Substitution analysis of a minibinder against a MarR family regulator

The target is a MarR family winged helix-turn-helix transcriptional regulator from an unclassified Microbacterium.

Target sequence: MREETRAEGIDRDRRAPDAAGADDADRNAAGADDADRDAAVHELEAEFSALFVRARKAIAEAANAVSPGLQPGAYKVFTTIARRSGCTLSALADELGLDKGQLSRAVTELEGLGLVSRTPDPDDRRAQLLALTEHGSAQLSAAQTGRRRAMDASLSTWPVQDIRHLSRLLHALSGGLERHPAS

Starting binder sequence: SEKAENIKKYFEELRKAMYAFAKDRSKKGKQKFKDTMRSLIKKYGISKSDARLVAIALKIEYFNENAPFEKPGKDGQSFFEILDEAAEEVLKKL

In silico complex, binder last:
């Protein structure tokens, strides 16, 4: 019996390890390695699926914390304006890949909630600049503080090198899609 | 390497199929996605594990771009649940 099967005591072809036994054992070992790799990646897929469910729920909770009933899509528009304060509606639509009409309605809703304001661009009176109001900034800060506390609690027992290692593995997994500014 | 290049091509073409599936989640849309995925796996010689890794990468990208705007599907099923089901049906038959 070939000890390198690593099928871990299961070998359905064991009763046929004849003259081609070495080649069959190598193919069986390669097949067992492929199956083990597939099982491991399948487990990883399941972990990501669970993570996406939790992340989607966290987004909805953050939206509601900013303003009760705020939809996740409008929340995304809101946080994008916060990051790009002083942007135009057109620039925001381009970044989010949204129809300008859909975006305009979301911004109007955010204005009605007192979260966002429009101000004339001093360099182009036909353009409107979007920014968070003082109330919007306060609501966002409170929602983000809660989220940061939850993340900190989850990672509090992790060595820093493990957090950084995970970051490198995630970067490698997504094919280096997170770009670094180097040209 | 040729393997890395083939995985990249698979990723790019599967992305298009995934977005088409996101827009048509009917039984016909599901079958079209499955047929396309199977064809691309054969075309580029993609292993099961690499296909799963590409699926993860695509879902991360889709989530980052679309999750706040995603609406529940018929019966409340998420797109990722529908996508995972379709992809698994292809991979189980390889």
């Amino acid at each position: 019996m070939r000890e390198e099967t690593r099928a871990e005591g299961i070998d359905r072809d064991r009763r046929a390890p004849d003259a081609a036994g070495a080649d069959d054992a190598d193919r069986n070992a390669a097949g067992a390695d492929d199956a083990d790799r597939d099982a491991a990646v399948h487990e990883l897929e399941a972990e990501f699926s669970a993570l996406f469910v939790r992340a989607r729920k966290a987004i909805a909770e953050a939206a509601n914390a900013v303003s009760p009933g705020l939809q996740p899509g409008a929340y995304k528009v809101f946080t994008t304006i916060a990051r790009r304060s002083g942007c135009t509606l057109s620039a925001l639509a381009d970044e989010l890949g949204l129809d300008k009409g859909q975006l305009s309605r979301a911004v109007t809703e955010l204005e009605g909630l007192g979260l966002v304001s429009r101000t004339p661009d001093p360099d182009d009176r036909r353009a409107q600049l979007l920014a968070l109001t003082e109330h919007g900034s306060a609501q966002l800060s409170a929602a983000q503080t809660g989220r940061r506390r939850a993340m900190d609690a989850s990672l509090s027992t992790w060595p820093v090198q493990d957090i950084r290692h995970l970051s490198r593995l995630l970067h490698a997994l997504s094919g280096g899609l997170e770009r670094h500014p180097a040209s | 390497s040729e393997k890395a290049e083939n995985i990249k091509k698979y990723f790019e073409e599967l992305r298009k199929a995934m977005y088409a599936f996101a827009k048509d989640r009917s039984k016909k849309g599901k079958q079209k996605f499955k047929d396309t995925m199977r064809s691309l796996i054969k075309k580029y010689g993609i292993s099961k594990s690499d296909a799963r890794l590409v699926a993860i990468a695509l879902k991360i990208e889709y989530f980052n771009e679309n999750a706040p705007f995603e609406k529940p599907g018929k019966d409340g099923q998420s797109f990722f649940e529908i996508l995972d089901e379709a992809a698994e049906e292809v991979l189980k038959k390889l």

All structures and outcomes here are computed predictions rather than measurements, and real binding may differ.

1. The binder substitution F11K improves predicted binding, and this candidate becomes the reference, the design against which the next is compared. Position 11 lies in helix 1, where neither phenylalanine nor lysine keeps a consistent contact with the target, so the contacts do not explain the gain.

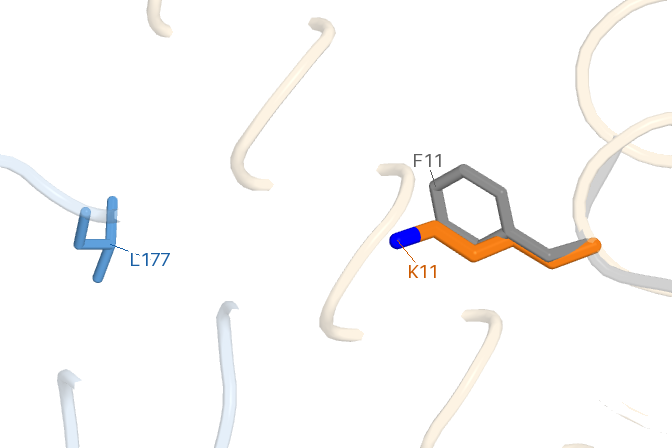
F11K with target Leu177, showing the old side chain in gray, the new one in orange and the target in blue. Each close-up shows one of several predicted models, with close polar atoms joined by dashes; the text follows the consensus of the predictions, so the two can differ.

2. With the loop substitutions P68D and Q77E, the candidate underperforms in silico and is set aside. Like the proline, Asp68 touches target Lys76 and forms a backbone hydrogen bond with target Gly73, but it loses target Pro72. Position 77 has no lasting contact in either form. Binder Asp50 also loses its salt bridge to target Arg37, and binder Ile60 its contact with target Phe48. These losses may explain the decline, though neither substitution is isolated.

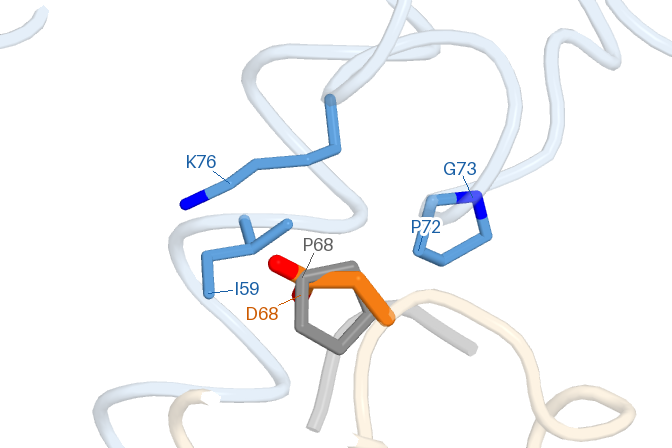
P68D with target Ile59, Pro72, Gly73 and Lys76.

3. F63N, in helix 3, is predicted to destabilize the complex greatly and is not kept. In the reference, Phe63 lies against target Phe52, Ala55, Arg56 and Ile59. With asparagine, the binder cannot be placed reliably. A small polar amide probably cannot cover this mostly nonpolar patch as the phenyl ring does.

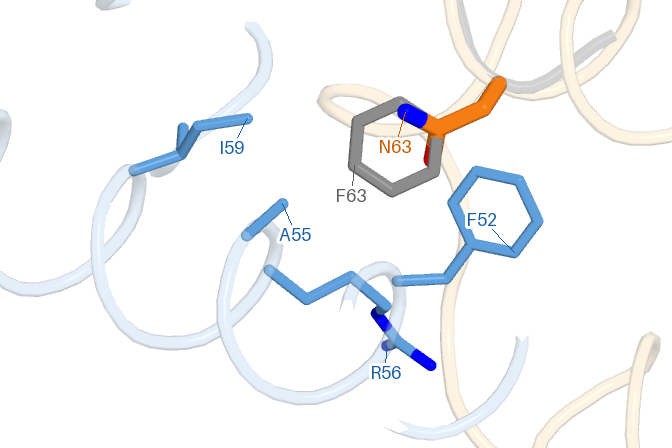
F63N with target Phe52, Ala55, Arg56 and Ile59.

4. For S49Y, early in helix 3, the predicted effect is strongly negative, and the reference stands. Binder Ser49 hydrogen-bonds to target Arg37 and sits against both that residue and target Val41. The tyrosine candidate yields no dependable model of the complex, which suggests that this close approach of two helices suits a small side chain.

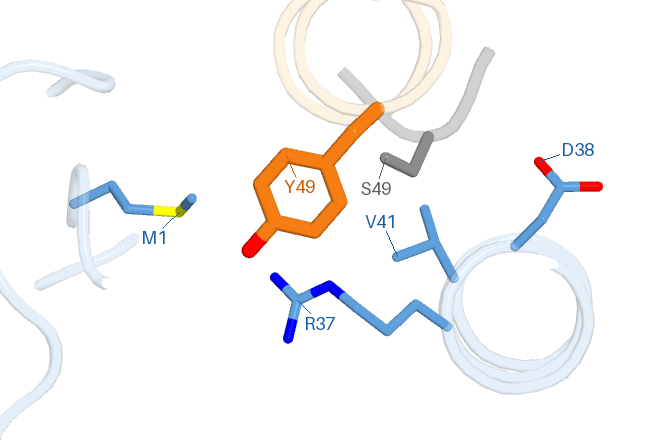
S49Y with target Arg37, Asp38 and Val41.

5. The loop substitution F69H sharply reduces predicted binding and is discarded. Phe69 rests on target Gly73, Lys76 and Leu98, whereas the His69 binder has an uncertain placement. Histidine keeps a ring but is smaller and more polar, so it may be a poor partner for the leucine and the hydrocarbon stem of the lysine.

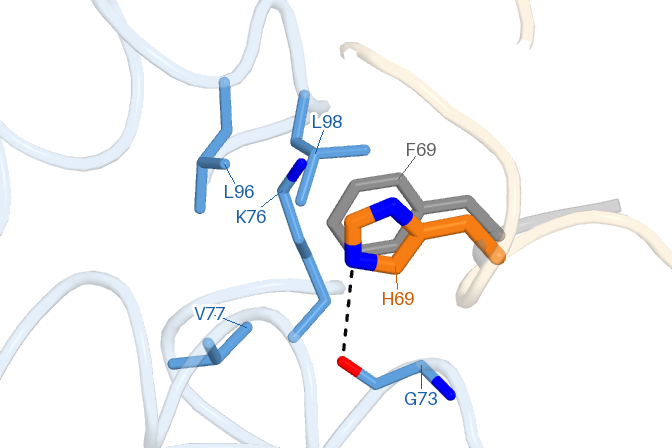
F69H with target Gly73, Lys76, Val77, Leu96 and Leu98.

6. Combining L53Y in helix 3 with P68E in the loop has a large negative predicted effect, and neither is retained. In the reference, Leu53 meets target Val41, while Pro68 engages target Pro72, Gly73 and Lys76. No reliable arrangement emerges for the candidate. Tyrosine could crowd the helix contact, or glutamate could sacrifice nonpolar loop contacts, but their effects cannot be separated.

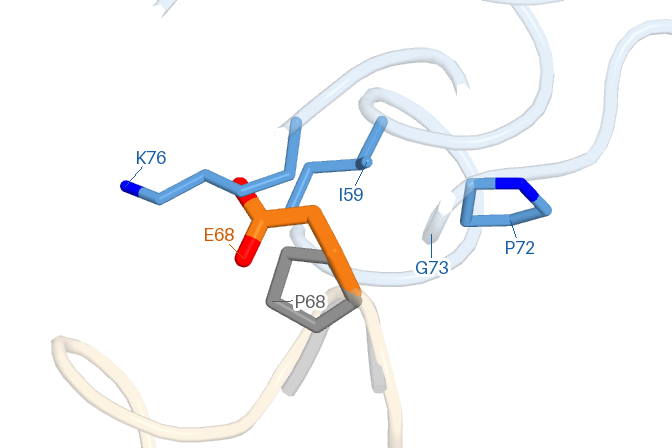
P68E with target Ile59, Pro72, Gly73 and Lys76.

7. The candidate carrying K48R and F63Y, both in helix 3, underperforms by a wide margin in silico and is dropped. Binder Lys48 only grazes target Asp38, whereas Phe63 is surrounded by target Phe52, Ala55, Arg56 and Ile59. The new complex is too uncertain for its contacts to be read. A hydroxyl added within that largely nonpolar patch is a plausible cause, although the arginine may contribute.

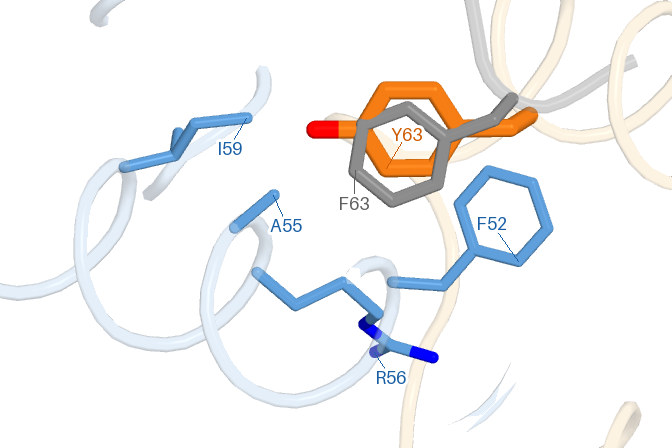
F63Y with target Phe52, Ala55, Arg56 and Ile59.

8. Together, A57Q in helix 3 and A67V in the loop are predicted to stabilize the complex, and both join F11K in the reference. Ala57 has no persistent partner, but the longer Gln57 hydrogen-bonds to the backbone of target Leu173. Val67 settles against target Arg56, which alanine only brushes, and binder Phe69 gains contact with target Val77. The larger side chains appear to extend the interface, though neither can be credited alone.

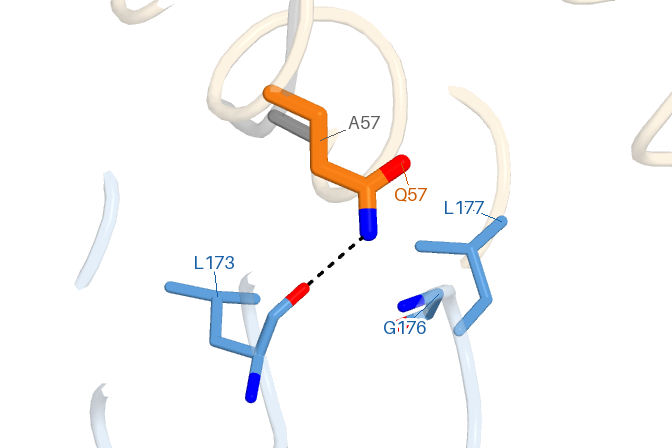
A57Q with target Leu173, Gly176 and Leu177.

9. With P68Y, the candidate outperforms the reference in silico and replaces it. Tyr68 preserves the proline's contacts with target Pro72 and Lys76 and its backbone hydrogen bond to target Gly73, while also reaching target Ile59. Binder Val67 moves from target Arg56 to Ile59, and binder Glu70 forms a salt bridge with that arginine. Binder Phe63 and Phe69 lose target Ile59 and Val77, respectively. The ring's broader surface and the new charge pair probably outweigh these losses.

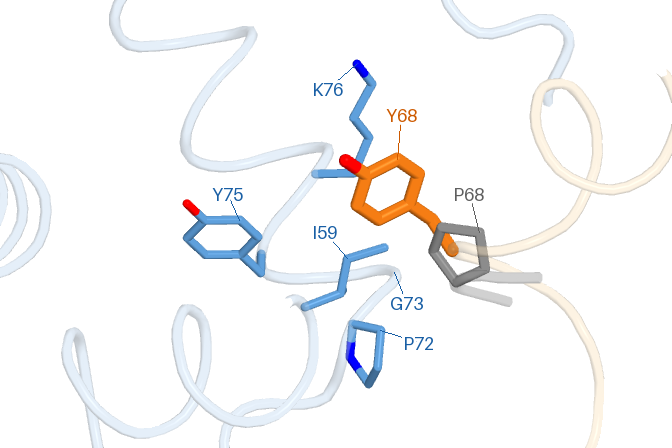
P68Y with target Ile59, Pro72, Gly73, Tyr75 and Lys76.

10. I7L leaves predicted binding essentially unchanged and is not adopted. Neither isoleucine nor leucine at this helix 1 position engages the target steadily, consistent with little effect from exchanging such similar side chains.

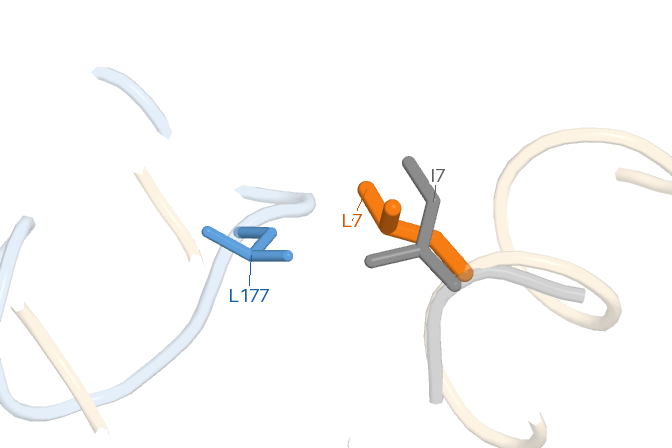
I7L with target Leu177.

11. Pairing I60S in helix 3 with E70Q in the loop greatly reduces predicted binding, so the reference stays. Ile60 nestles against target Phe48 and Phe52, but serine only skims the latter. Neutral Gln70 loses the salt bridge to target Arg56 and hardly reaches it. The binder shifts: its Arg52 and Lys59 no longer lie against target Glu45 and Phe52, respectively, although its Val67 regains target Arg56. Lost hydrophobic contact and lost charge pairing could both contribute.

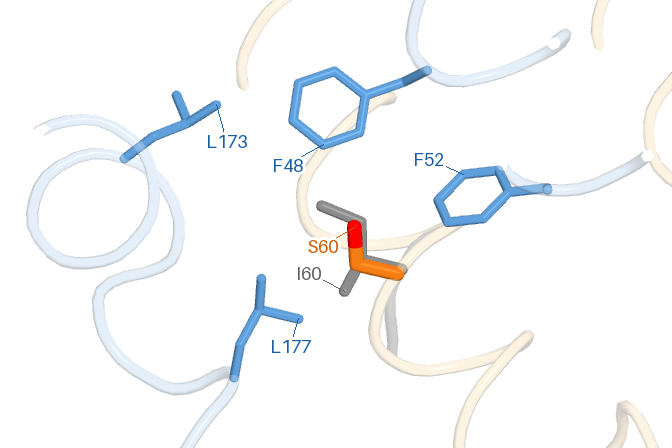
I60S with target Phe48, Phe52, Leu173 and Leu177.

12. For F63W the predicted effect is negative, and phenylalanine is retained. Trp63 still touches target Phe52 and Ala55 but trades target Arg56 for Ile59, and the salt bridge from binder Glu70 to that arginine disappears. The larger ring seems to suit the nonpolar surface while disturbing the arrangement around the arginine.

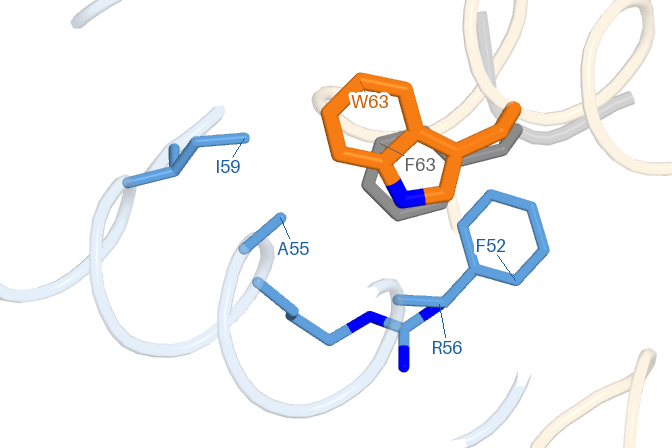
F63W with target Phe52, Ala55, Arg56 and Ile59.

13. F63Y with E70R is predicted to destabilize the complex severely, and neither is carried forward. Tyr63 keeps target Phe52 and Ala55 but loses target Arg56. Binder Arg70 lies against that same arginine, replacing a salt bridge with neighboring positive charges. A new salt bridge between binder Lys59 and target Glu45 does not compensate. Repulsion is a likely factor, but tyrosine, also present in candidate 7, may share responsibility.

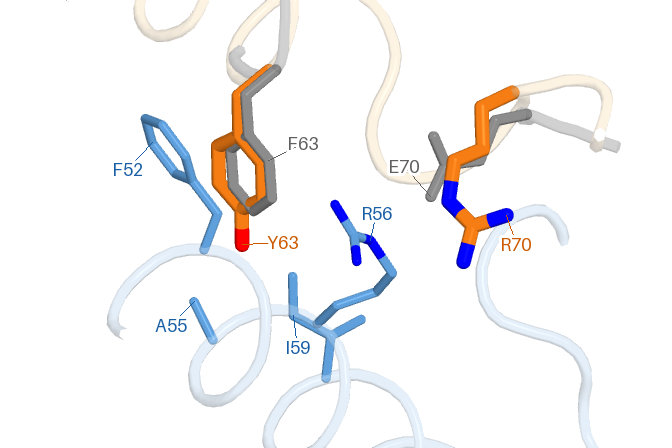
F63Y and E70R with target Phe52, Ala55, Arg56 and Ile59.

14. The S49W candidate underperforms heavily in silico and is rejected. Tryptophan still contacts target Arg37 and Val41 but lacks the serine's hydrogen bond to the arginine. Farther along, binder Gln57 loses its bond to target Leu173, and binder Phe63 loses target Arg56, while binder Val67 gains that arginine and binder Lys59 hydrogen-bonds to target Ser49. Taken with S49Y, this suggests that a bulky ring here costs a useful polar contact and unsettles helix 3.

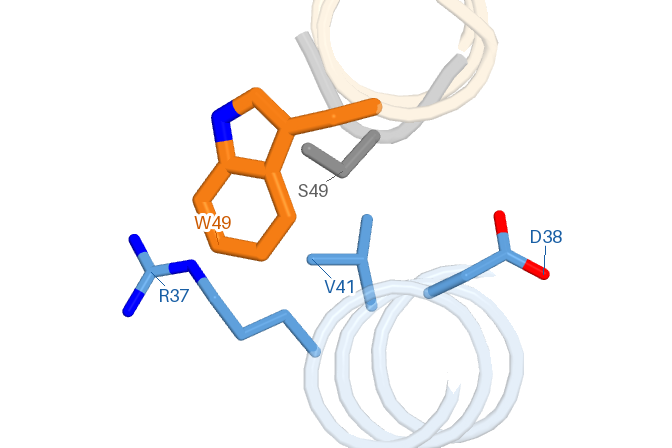
S49W with target Arg37, Asp38 and Val41.

15. After Q57K, predicted binding is about the same, and the reference keeps glutamine. The hydrogen bond to the backbone of target Leu173 gives way to contact between lysine and target Leu177. Either the new contact offsets the loss, or the bond contributes little.

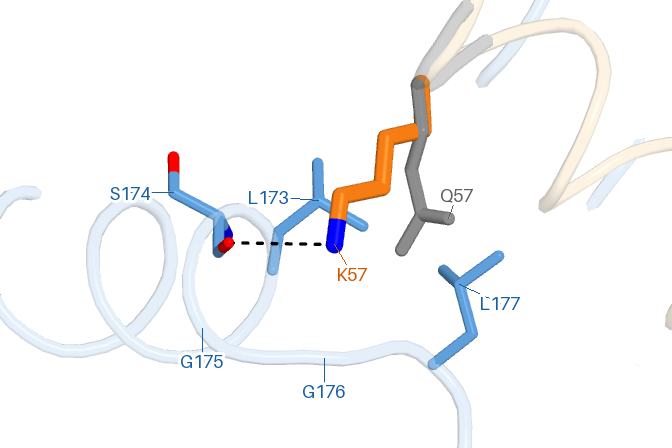
Q57K with target residues Leu173 through Leu177.

16. I60K has a strongly negative predicted effect and is not taken up. Ile60 fits against target Phe48 and Phe52, whereas the lysine candidate has no trustworthy position on the target. Burying a charge against these rings is probably costly. This single substitution supports the need for a hydrophobic side chain that candidate 11 only suggests.

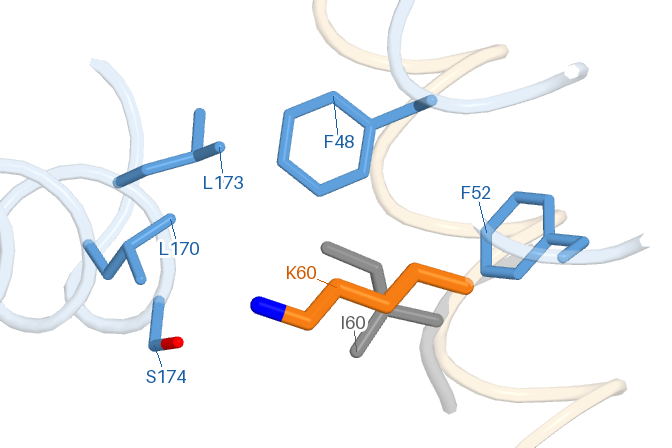
I60K, overlaid on the reference pose, with target Phe48, Phe52, Leu170, Leu173 and Ser174.

The best design is candidate 9, which carries F11K, A57Q, A67V and P68Y. Its predicted binding is greatly improved over the start, and its interface is modelled with confidence.

Final binder sequence: SEKAENIKKYKEELRKAMYAFAKDRSKKGKQKFKDTMRSLIKKYGISKSDARLVAIQLKIEYFNENVYFEKPGKDGQSFFEILDEAAEEVLKKL

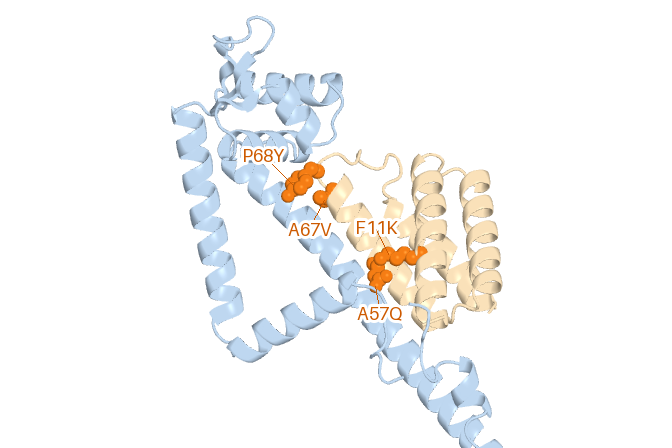
The final complex, with the target in pale blue, the binder in pale orange and side chains that differ from the start as orange spheres.

The predictions favor a binder whose helix 3 presents a hydrophobic face, formed by Leu53, Ile56, Ile60 and Phe63, to target Val41, Leu44, Phe48, Phe52 and Ala55. Position 60 appears to need a nonpolar side chain, and position 63 does best with phenylalanine, ahead of both tryptophan and asparagine. At the polar end of the helix, a small hydrogen-bonding residue at position 49 suits target Arg37. Binder Asp50 pairs with that arginine, and binder Arg52 with target Asp38 and Glu45, although neither binder position is varied here.

In the following loop, the predictions favor tyrosine at 68 against target Ile59, Pro72 and Lys76, and phenylalanine at 69 against target Gly73, Lys76 and Leu98. An acidic residue at 70 complements target Arg56, though its replacements occur only in paired substitutions. Position 57, back in helix 3, accepts glutamine or lysine. The changes to avoid, on these predictions, are bulky rings at binder position 49, polar or charged replacements at 60, 63 and 69, and, less certainly, acidic residues at 68 or a positive charge facing target Arg56.